# Editing a minibinder against a GNAT family N-acetyltransferase

The target was a GNAT family N-acetyltransferase from Mycobacteriales.

Target sequence: MEAVEINAGAWYLRALRDDDRVTDRPALALAGVTDPDYVRACERGWDDETRFTWAVCEPTTGEMLAEIAIEPLGDEGEACLTGYAREGYDEPLAAARPVVRRFAEGALGYTIVG

Starting binder sequence: SSLSMSERYRELAERAAGSRFTPEQEREFEELIGKLIDYAEANEDNPYISGSYSDYWLEFRDFLRKYRPELYAAQ

Computed backbone of the complex, before any changes:
Amino acid sequence: MEAVEINAGAWYLRALRDDDRVTDRPALALAGVTDPDYVRACERGWDDETRFTWAVCEPTTGEMLAEIAIEPLGDEGEACLTGYAREGYDEPLAAARPVVRRFAEGALGYTIVG
Amino acid sequence: SSLSMSERYRELAERAAGSRFTPEQEREFEELIGKLIDYAEANEDNPYISGSYSDYWLEFRDFLRKYRPELYAAQ
Repeated sequence: MEAVEINAGAWYLRALRDDDRVTDRPALALAGVTDPDYVRACERGWDDETRFTWAVCEPTTGEMLAEIAIEPLGDEGEACLTGYAREGYDEPLAAARPVVRRFAEGALGYTIVG
Repeated sequence: SSLSMSERYRELAERAAGSRFTPEQEREFEELIGKLIDYAEANEDNPYISGSYSDYWLEFRDFLRKYRPELYAAQ
């Protein structure tokens, strides 16, 4: 599916990017994610509906502060929420979680476990 | 205690008011920030939208980086 953007109140949620306009690689490196193919894997996750992930961003700069994902757990419509934040940015991640949960349950029809 | 997206954009617009923009740059700034405010407000009650916000945000960011990079440095 095409990635969906979310207004999480104080925080802007978008798909991760690594292109000529926007690269999330510096923010990913600060969070310990150094795989140069990580963003492409995130894009495939949206396309294949196997992992739905967002960059949790400061809305005036667009800087990625955290990542939050919906991870389907196989058959029967269950999924979990996963995420991590850069040091000092647990608040954006925590604020994004209930909004992403509602998207998983309401728009995608998952039962969130965990 | 965090400001909403629309409140942050309005606050930024106020800091830029009376700025070093030419008249043409001022019109472009007002158009770009207005689209972001309108988007943020339209999605406060229905937060799940596809697509178009990234386009507005990218244009705005590129505009500010080019003409007013100091507004980001003051954060």

All structures and binding outcomes here came from computed models of the complex, not from measurements.

## Leucine 3 to alanine and glutamine 75 to alanine

With alanines at these two binder loop positions, predicted affinity was essentially unchanged. Leu3 had only grazed target Ala10, and Gln75 target Glu58, Thr60 and Thr61. The alanines did likewise, suggesting that the longer side chains had added little. The starting design remained the current lead.

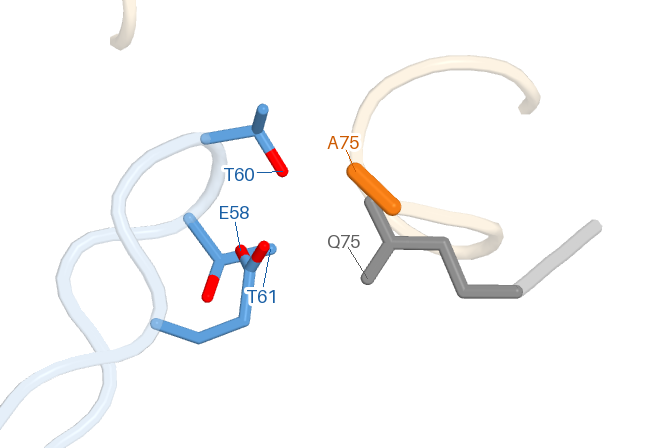
Glutamine 75 to alanine near target Glu58, Thr60 and Thr61, with the old binder overlaid on the new pose, the old side chain gray, the new one orange and target residues blue. Throughout, dashed lines are the polar contacts of just the one model drawn; the text counts only contacts that most of the models share.

## Leucine 12 to methionine, tyrosine 48 to arginine and isoleucine 49 to valine

The calculation strongly disfavored this mutant. Binder Leu12 had rested on target Thr60, while in a binder loop Tyr48 met target Phe103 and Ile49 paired backbones with target Glu5. Trading an aromatic contact for a charge may have hurt, but the mutant could not be placed reliably.

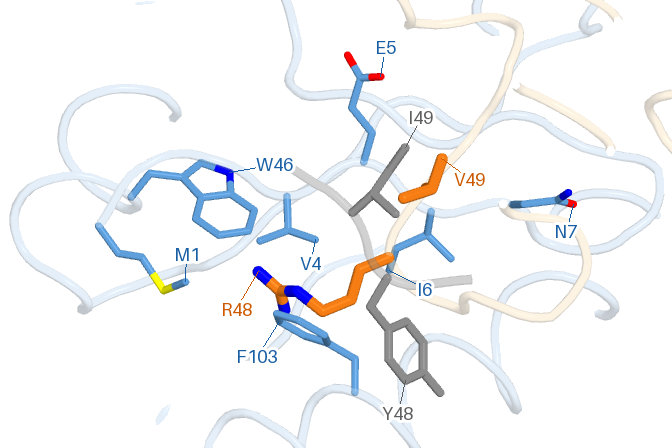
Tyrosine 48 to arginine and isoleucine 49 to valine, overlaid on the earlier pose near target Glu5 and Phe103.

## Arginine 8 to tryptophan, asparagine 43 to leucine and aspartate 62 to tryptophan

These three hydrophobic replacements came out far behind in the prediction, with no dependable pose. Binder Asn43 had only brushed target Asn7, so the likelier cost lay with Arg8 and Asp62, whose salt bridges to target Glu58 and Arg21 tryptophan could not reproduce.

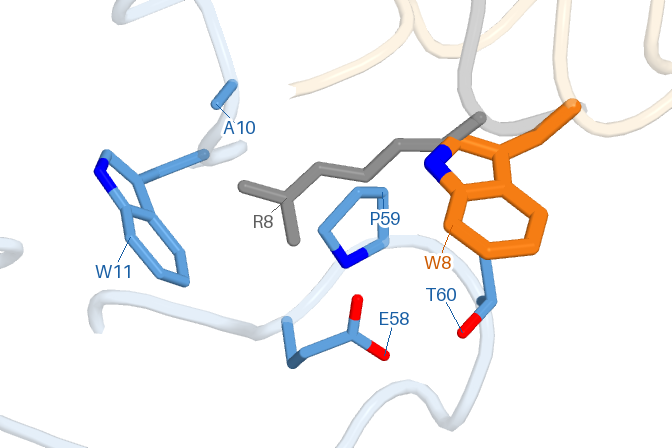
Arginine 8 to tryptophan beside target Trp11, Glu58 and Pro59.

## Tyrosine 48 to lysine and arginine 61 to glutamate

Predicted affinity was much lower with Lys48 and Glu61 in the binder. Arg61 had sat near the like charge of target Arg21, but had also hydrogen-bonded to its backbone. Losing that donor, or the ring against target Phe103, may have outweighed any electrostatic relief; the pose was too uncertain to tell.

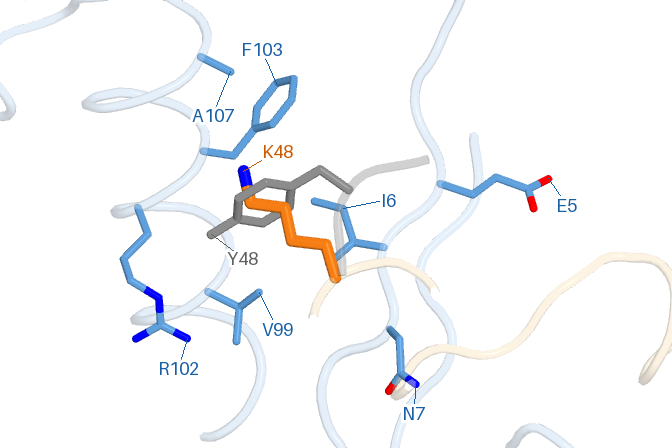
Tyrosine 48 to lysine, overlaid on the earlier pose near target Ile6, Arg102 and Phe103.

## Methionine 5 to valine and aspartate 62 to leucine

The modelled interface deteriorated sharply with this pair, and no trustworthy pose emerged. Met5, in the binder's first helix, had nestled among target Asn7, Trp11, Tyr12 and Pro59. Valine probably lacked the reach to fill that space, and Leu62 could not keep the salt bridge to target Arg21.

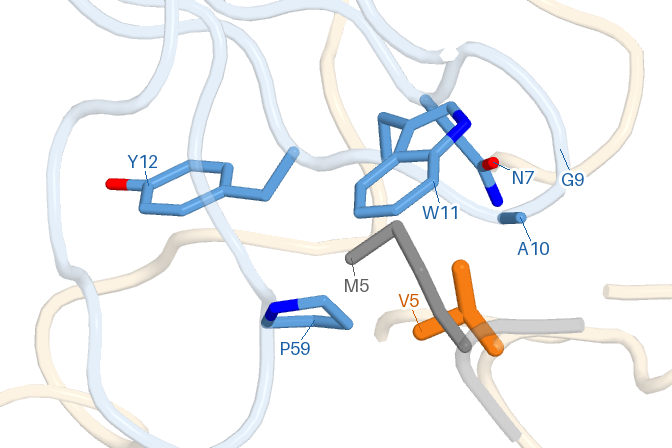
Methionine 5 to valine, overlaid on the earlier pose among target Asn7, Trp11, Tyr12 and Pro59.

## Isoleucine 49 to valine, serine 54 to alanine and arginine 61 to tyrosine

This combination was disfavored by the calculation. It shortened binder residue 49, removed the Ser54 hydroxyl that bonded to target Glu5 and Tyr12, and replaced the arginine that reached target Arg21. Its placement was uncertain, leaving the cause unresolved.

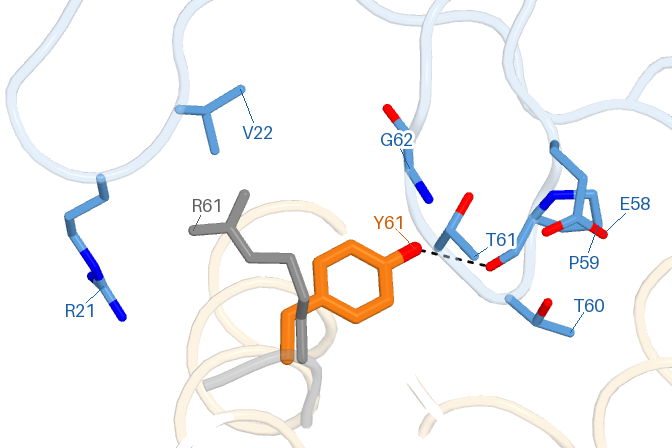
Arginine 61 to tyrosine near target Arg21, Val22 and Thr61.

## Arginine 8 to lysine, isoleucine 49 to leucine and tryptophan 57 to asparagine

The modelled interface improved greatly with these three edits. Binder Lys8 kept the salt bridge to target Glu58, gave up arginine's packing on Trp11 and gained a hydrogen bond to the Ala10 backbone. Binder Leu49 retained the backbone pairing with target Glu5 and now also lay against Glu5, Ile6, Asn7 and Tyr12.

In the binder's third helix, Trp57 had covered target Tyr12, Val22, Thr61 and Gly62. The smaller Asn57 still met Tyr12 and bonded to the target's Pro59 backbone. Together these gains apparently outweighed the loss of binder Ser54's bonds to target Glu5, though no single edit could be credited. All three were carried forward in the current lead.

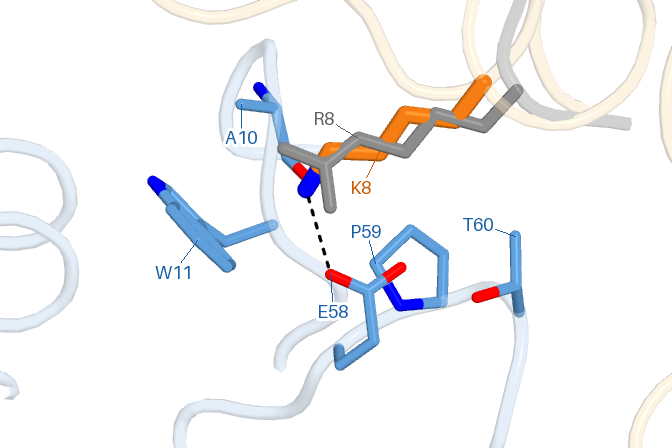
Arginine 8 to lysine beside target Ala10, Glu58 and Pro59.

## Glutamate 44 to alanine, leucine 49 to isoleucine and asparagine 57 to tyrosine

Against the current lead, this mutant came out far behind in the prediction. Binder Ala44 and Ile49 kept their predecessors' contacts. Tyr57, however, left target Tyr12 and Pro59 for Thr61 and Gly62, hinting that a large ring fitted the asparagine's site poorly.

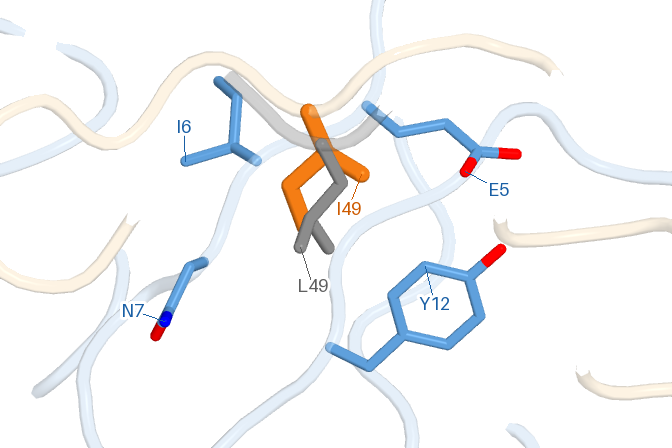
Leucine 49 to isoleucine beside target Glu5, Ile6, Asn7 and Tyr12.

## Lysine 8 to methionine and tyrosine 9 to phenylalanine

With Met8 and Phe9 in the binder's first helix, predicted affinity was far lower. Both still leaned on the target, but the salt bridge to its Glu58 and the hydrogen bonds to its Ala10 and Pro59 backbones vanished. Packing alone seemed insufficient there.

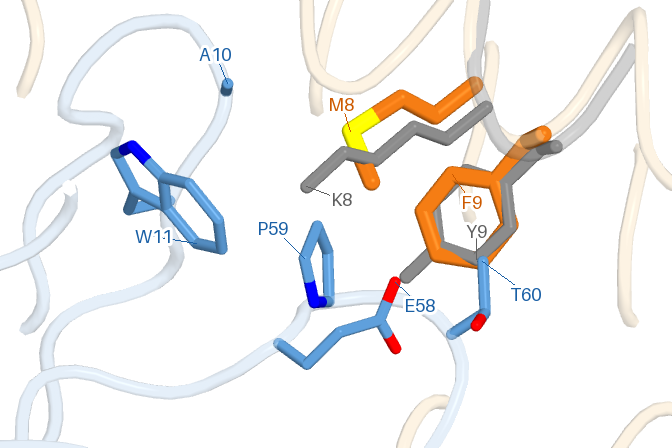
Lysine 8 to methionine and tyrosine 9 to phenylalanine near target Ala10, Glu58 and Pro59.

## Serine 4 to leucine and serine 50 to histidine

These loop edits came out about level in the prediction and were not kept. Binder Leu4 settled against target Gly9, which serine had only skimmed, while His50 lost a faint contact with target Glu5. Both positions looked peripheral.

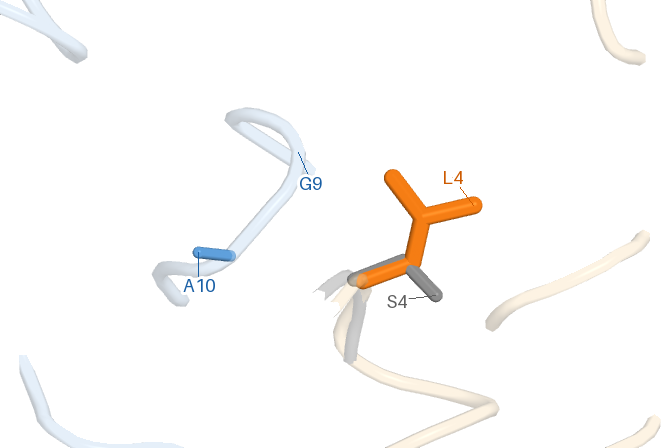
Serine 4 to leucine beside target Gly9 and Ala10.

## Lysine 8 to isoleucine, tyrosine 9 to threonine and tyrosine 72 to threonine

This trio was heavily disfavored by the calculation. Binder Ile8 touched target Ala10 and Pro59 but lacked lysine's polar bonds. Thr9 and Thr72, presumably too short, lost the tyrosines' hold on the target loop from Pro59 to Thr61. A new salt bridge between binder Asp55 and target Arg17 did not compensate.

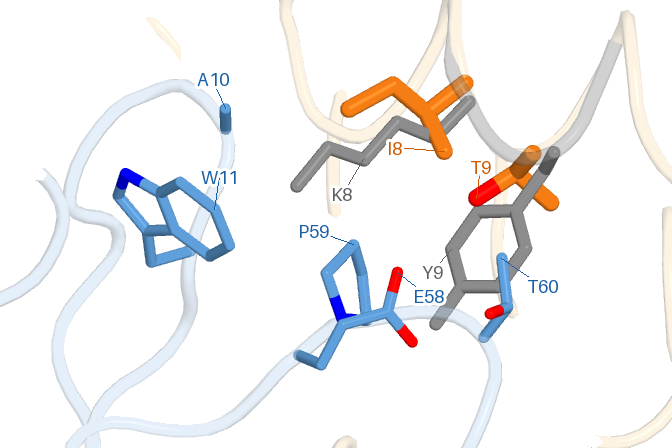
Lysine 8 to isoleucine and tyrosine 9 to threonine near target Glu58, Pro59 and Thr60.

## Glutamate 44 to asparagine and aspartate 62 to tryptophan

Predicted affinity fell steeply for this mutant, which had no reliable pose. Binder Glu44 had scarcely reached target Asn7, whereas Asp62 had paired with target Arg21, making the lost salt bridge the more plausible cause.

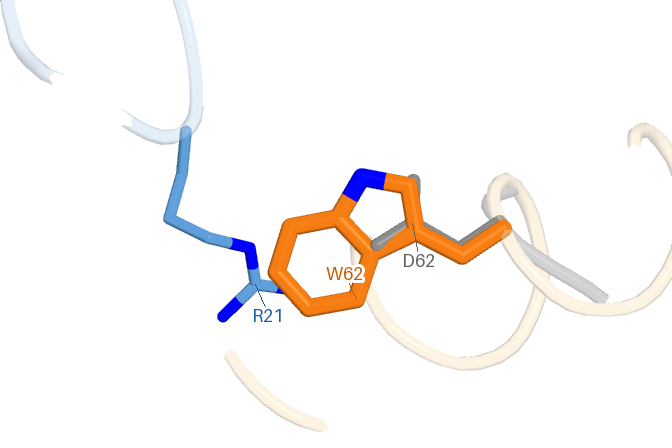
Aspartate 62 to tryptophan, overlaid on the earlier pose beside target Arg21.

## Glutamate 59 to aspartate and leucine 64 to lysine

The modelled interface deteriorated after these third-helix edits. Both binder positions had been marginal, and both gained bonds: Asp59 a salt bridge to target Arg21, and Lys64 a hydrogen bond to the target's Thr60 backbone. Meanwhile binder Met5 lost its packing against target Asn7, Trp11 and Tyr12, which may have cost more.

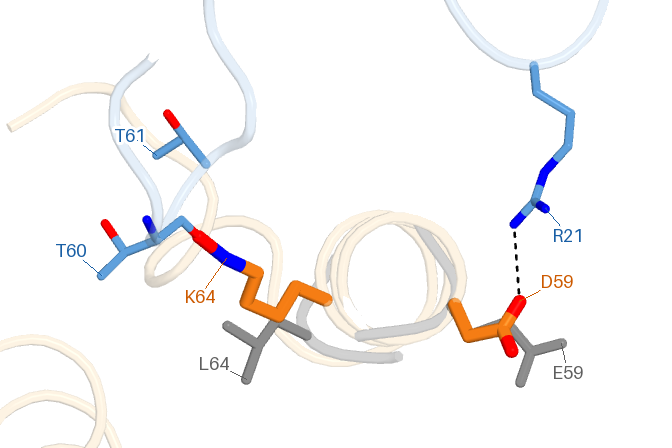
Leucine 64 to lysine and glutamate 59 to aspartate near target Arg21, Thr60 and Thr61.

## Proline 47 to glutamate, glutamate 59 to alanine and arginine 61 to leucine

This mutant came out behind in the prediction. Binder Glu47 kept the backbone pairing with target Asn7 and added a salt bridge to Arg102, while binder Ala59 stayed marginal and Leu61 moved from target Arg21 to Thr60 and Thr61. Losses elsewhere perhaps dominated: binder Tyr9 no longer bonded to target Pro59, and Leu49 left target Tyr12.

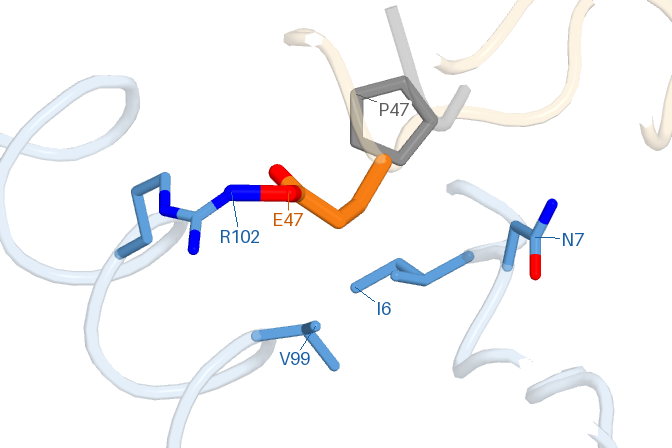
Proline 47 to glutamate near target Asn7, Val99 and Arg102.

## Serine 4 to threonine, alanine 17 to lysine and arginine 61 to leucine

The calculation disfavored these edits by a wide margin. Binder position 4 stayed at the rim and position 17 off the interface. Leu61 exchanged arginine's bond to target Arg21 for packing on Thr61, and binder Asn57 lost both target Tyr12 and Pro59, suggesting a less well seated third helix.

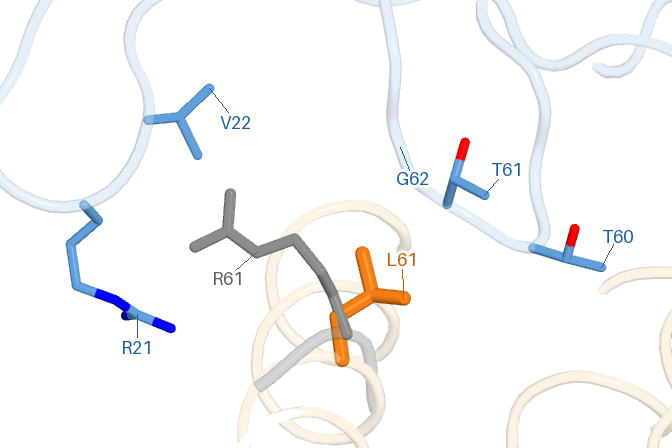
Arginine 61 to leucine near target Arg21, Val22 and Thr61.

## Lysine 8 to arginine and leucine 49 to isoleucine

Restoring these two starting residues gave much lower predicted affinity. Binder Arg8 kept only the salt bridge to target Glu58, and Ile49 merely grazed target Val4 and Glu5. Since Asn57 remained, the current lead evidently depended on Lys8, Leu49 or both, probably for their shape as well as their charge or hydrophobicity.

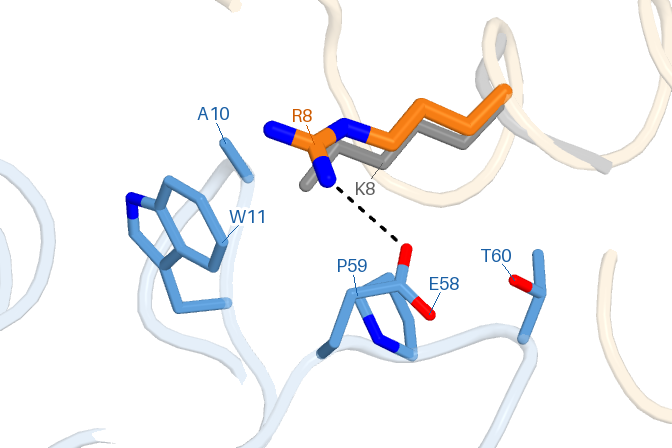
Lysine 8 to arginine beside target Ala10, Glu58 and Pro59.

## Serine 54 to glutamine and asparagine 57 to valine

The modelled interface held about steady with this pair, and the current lead stayed. Binder Gln54 hydrogen-bonded to target Glu5 and Arg17, where serine had made little contact. Val57 kept target Tyr12 but lost the bond to Pro59. Gain and loss may have cancelled.

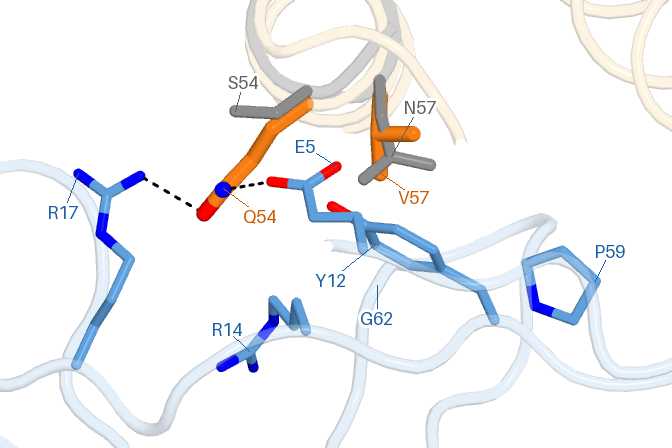
Serine 54 to glutamine and asparagine 57 to valine near target Glu5, Tyr12, Arg17 and Pro59.

## Alanine 40 to leucine and serine 54 to arginine

This mutant came out ahead in the prediction and became the current lead. Binder Arg54 lay against target Glu5, which serine had only brushed; their opposite charges may have helped, although no salt bridge appeared. Leu40, in the second helix, lost alanine's backbone hydrogen bond to target Asn7. Elsewhere, binder Arg61 met target Val22 and escaped the like charge of Arg21, whose backbone now bonded to binder Arg65. The two edits' contributions could not be separated.

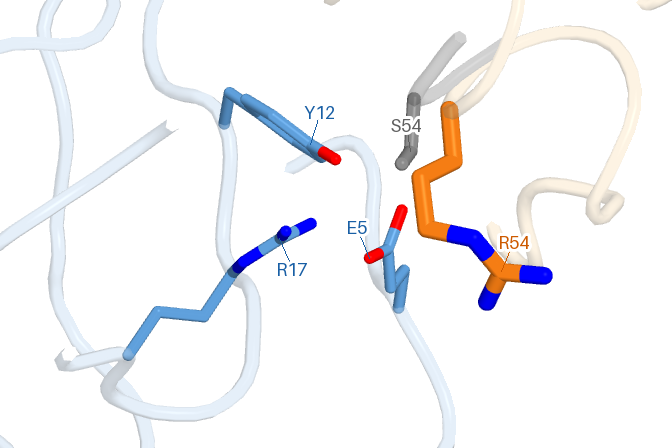
Serine 54 to arginine near target Glu5, Tyr12 and Arg17.

## The resulting design and what the predictions favored

The best design overall came out far ahead of the start in the prediction. It carried arginine 8 to lysine, alanine 40 to leucine, isoleucine 49 to leucine, serine 54 to arginine and tryptophan 57 to asparagine.

Final binder sequence: SSLSMSEKYRELAERAAGSRFTPEQEREFEELIGKLIDYLEANEDNPYLSGSYRDYNLEFRDFLRKYRPELYAAQ

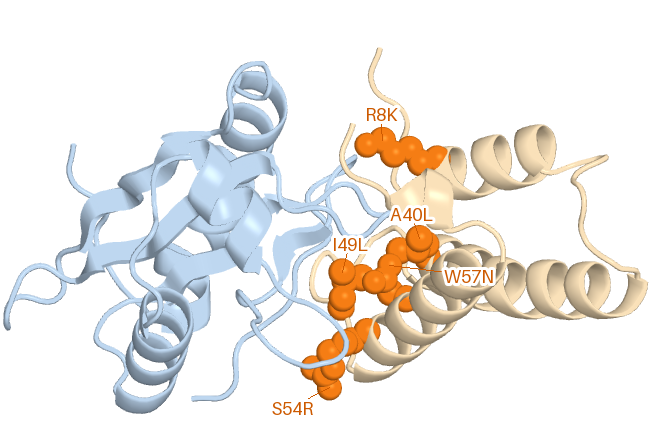
The whole final complex, with the target pale blue, the binder pale orange and side chains that differ from the start as orange spheres.

Because edits always came in groups, the preferences at single positions remained inferences. In the binder's first helix, the predictions favored a long, flexible methionine at 5 against target Trp11 and Tyr12, lysine at 8 linking target Glu58 and Ala10, and tyrosine at 9 bonding to target Pro59. In the binder's loop, they favored backbone pairing of Pro47 and Leu49 with target Asn7 and Glu5, an aromatic ring at 48 against target Phe103, and leucine over beta-branched residues at 49.

In the third helix, they favored a long polar or basic residue at 54 beside target Glu5, a compact one at 57 against target Tyr12, and arginine at 61 with aspartate at 62 around target Arg21 and Val22. They disfavored mutants with hydrophobic replacements at binder positions 8, 61 or 62, a positive charge at 48, or new salt bridges gained while these central contacts slipped.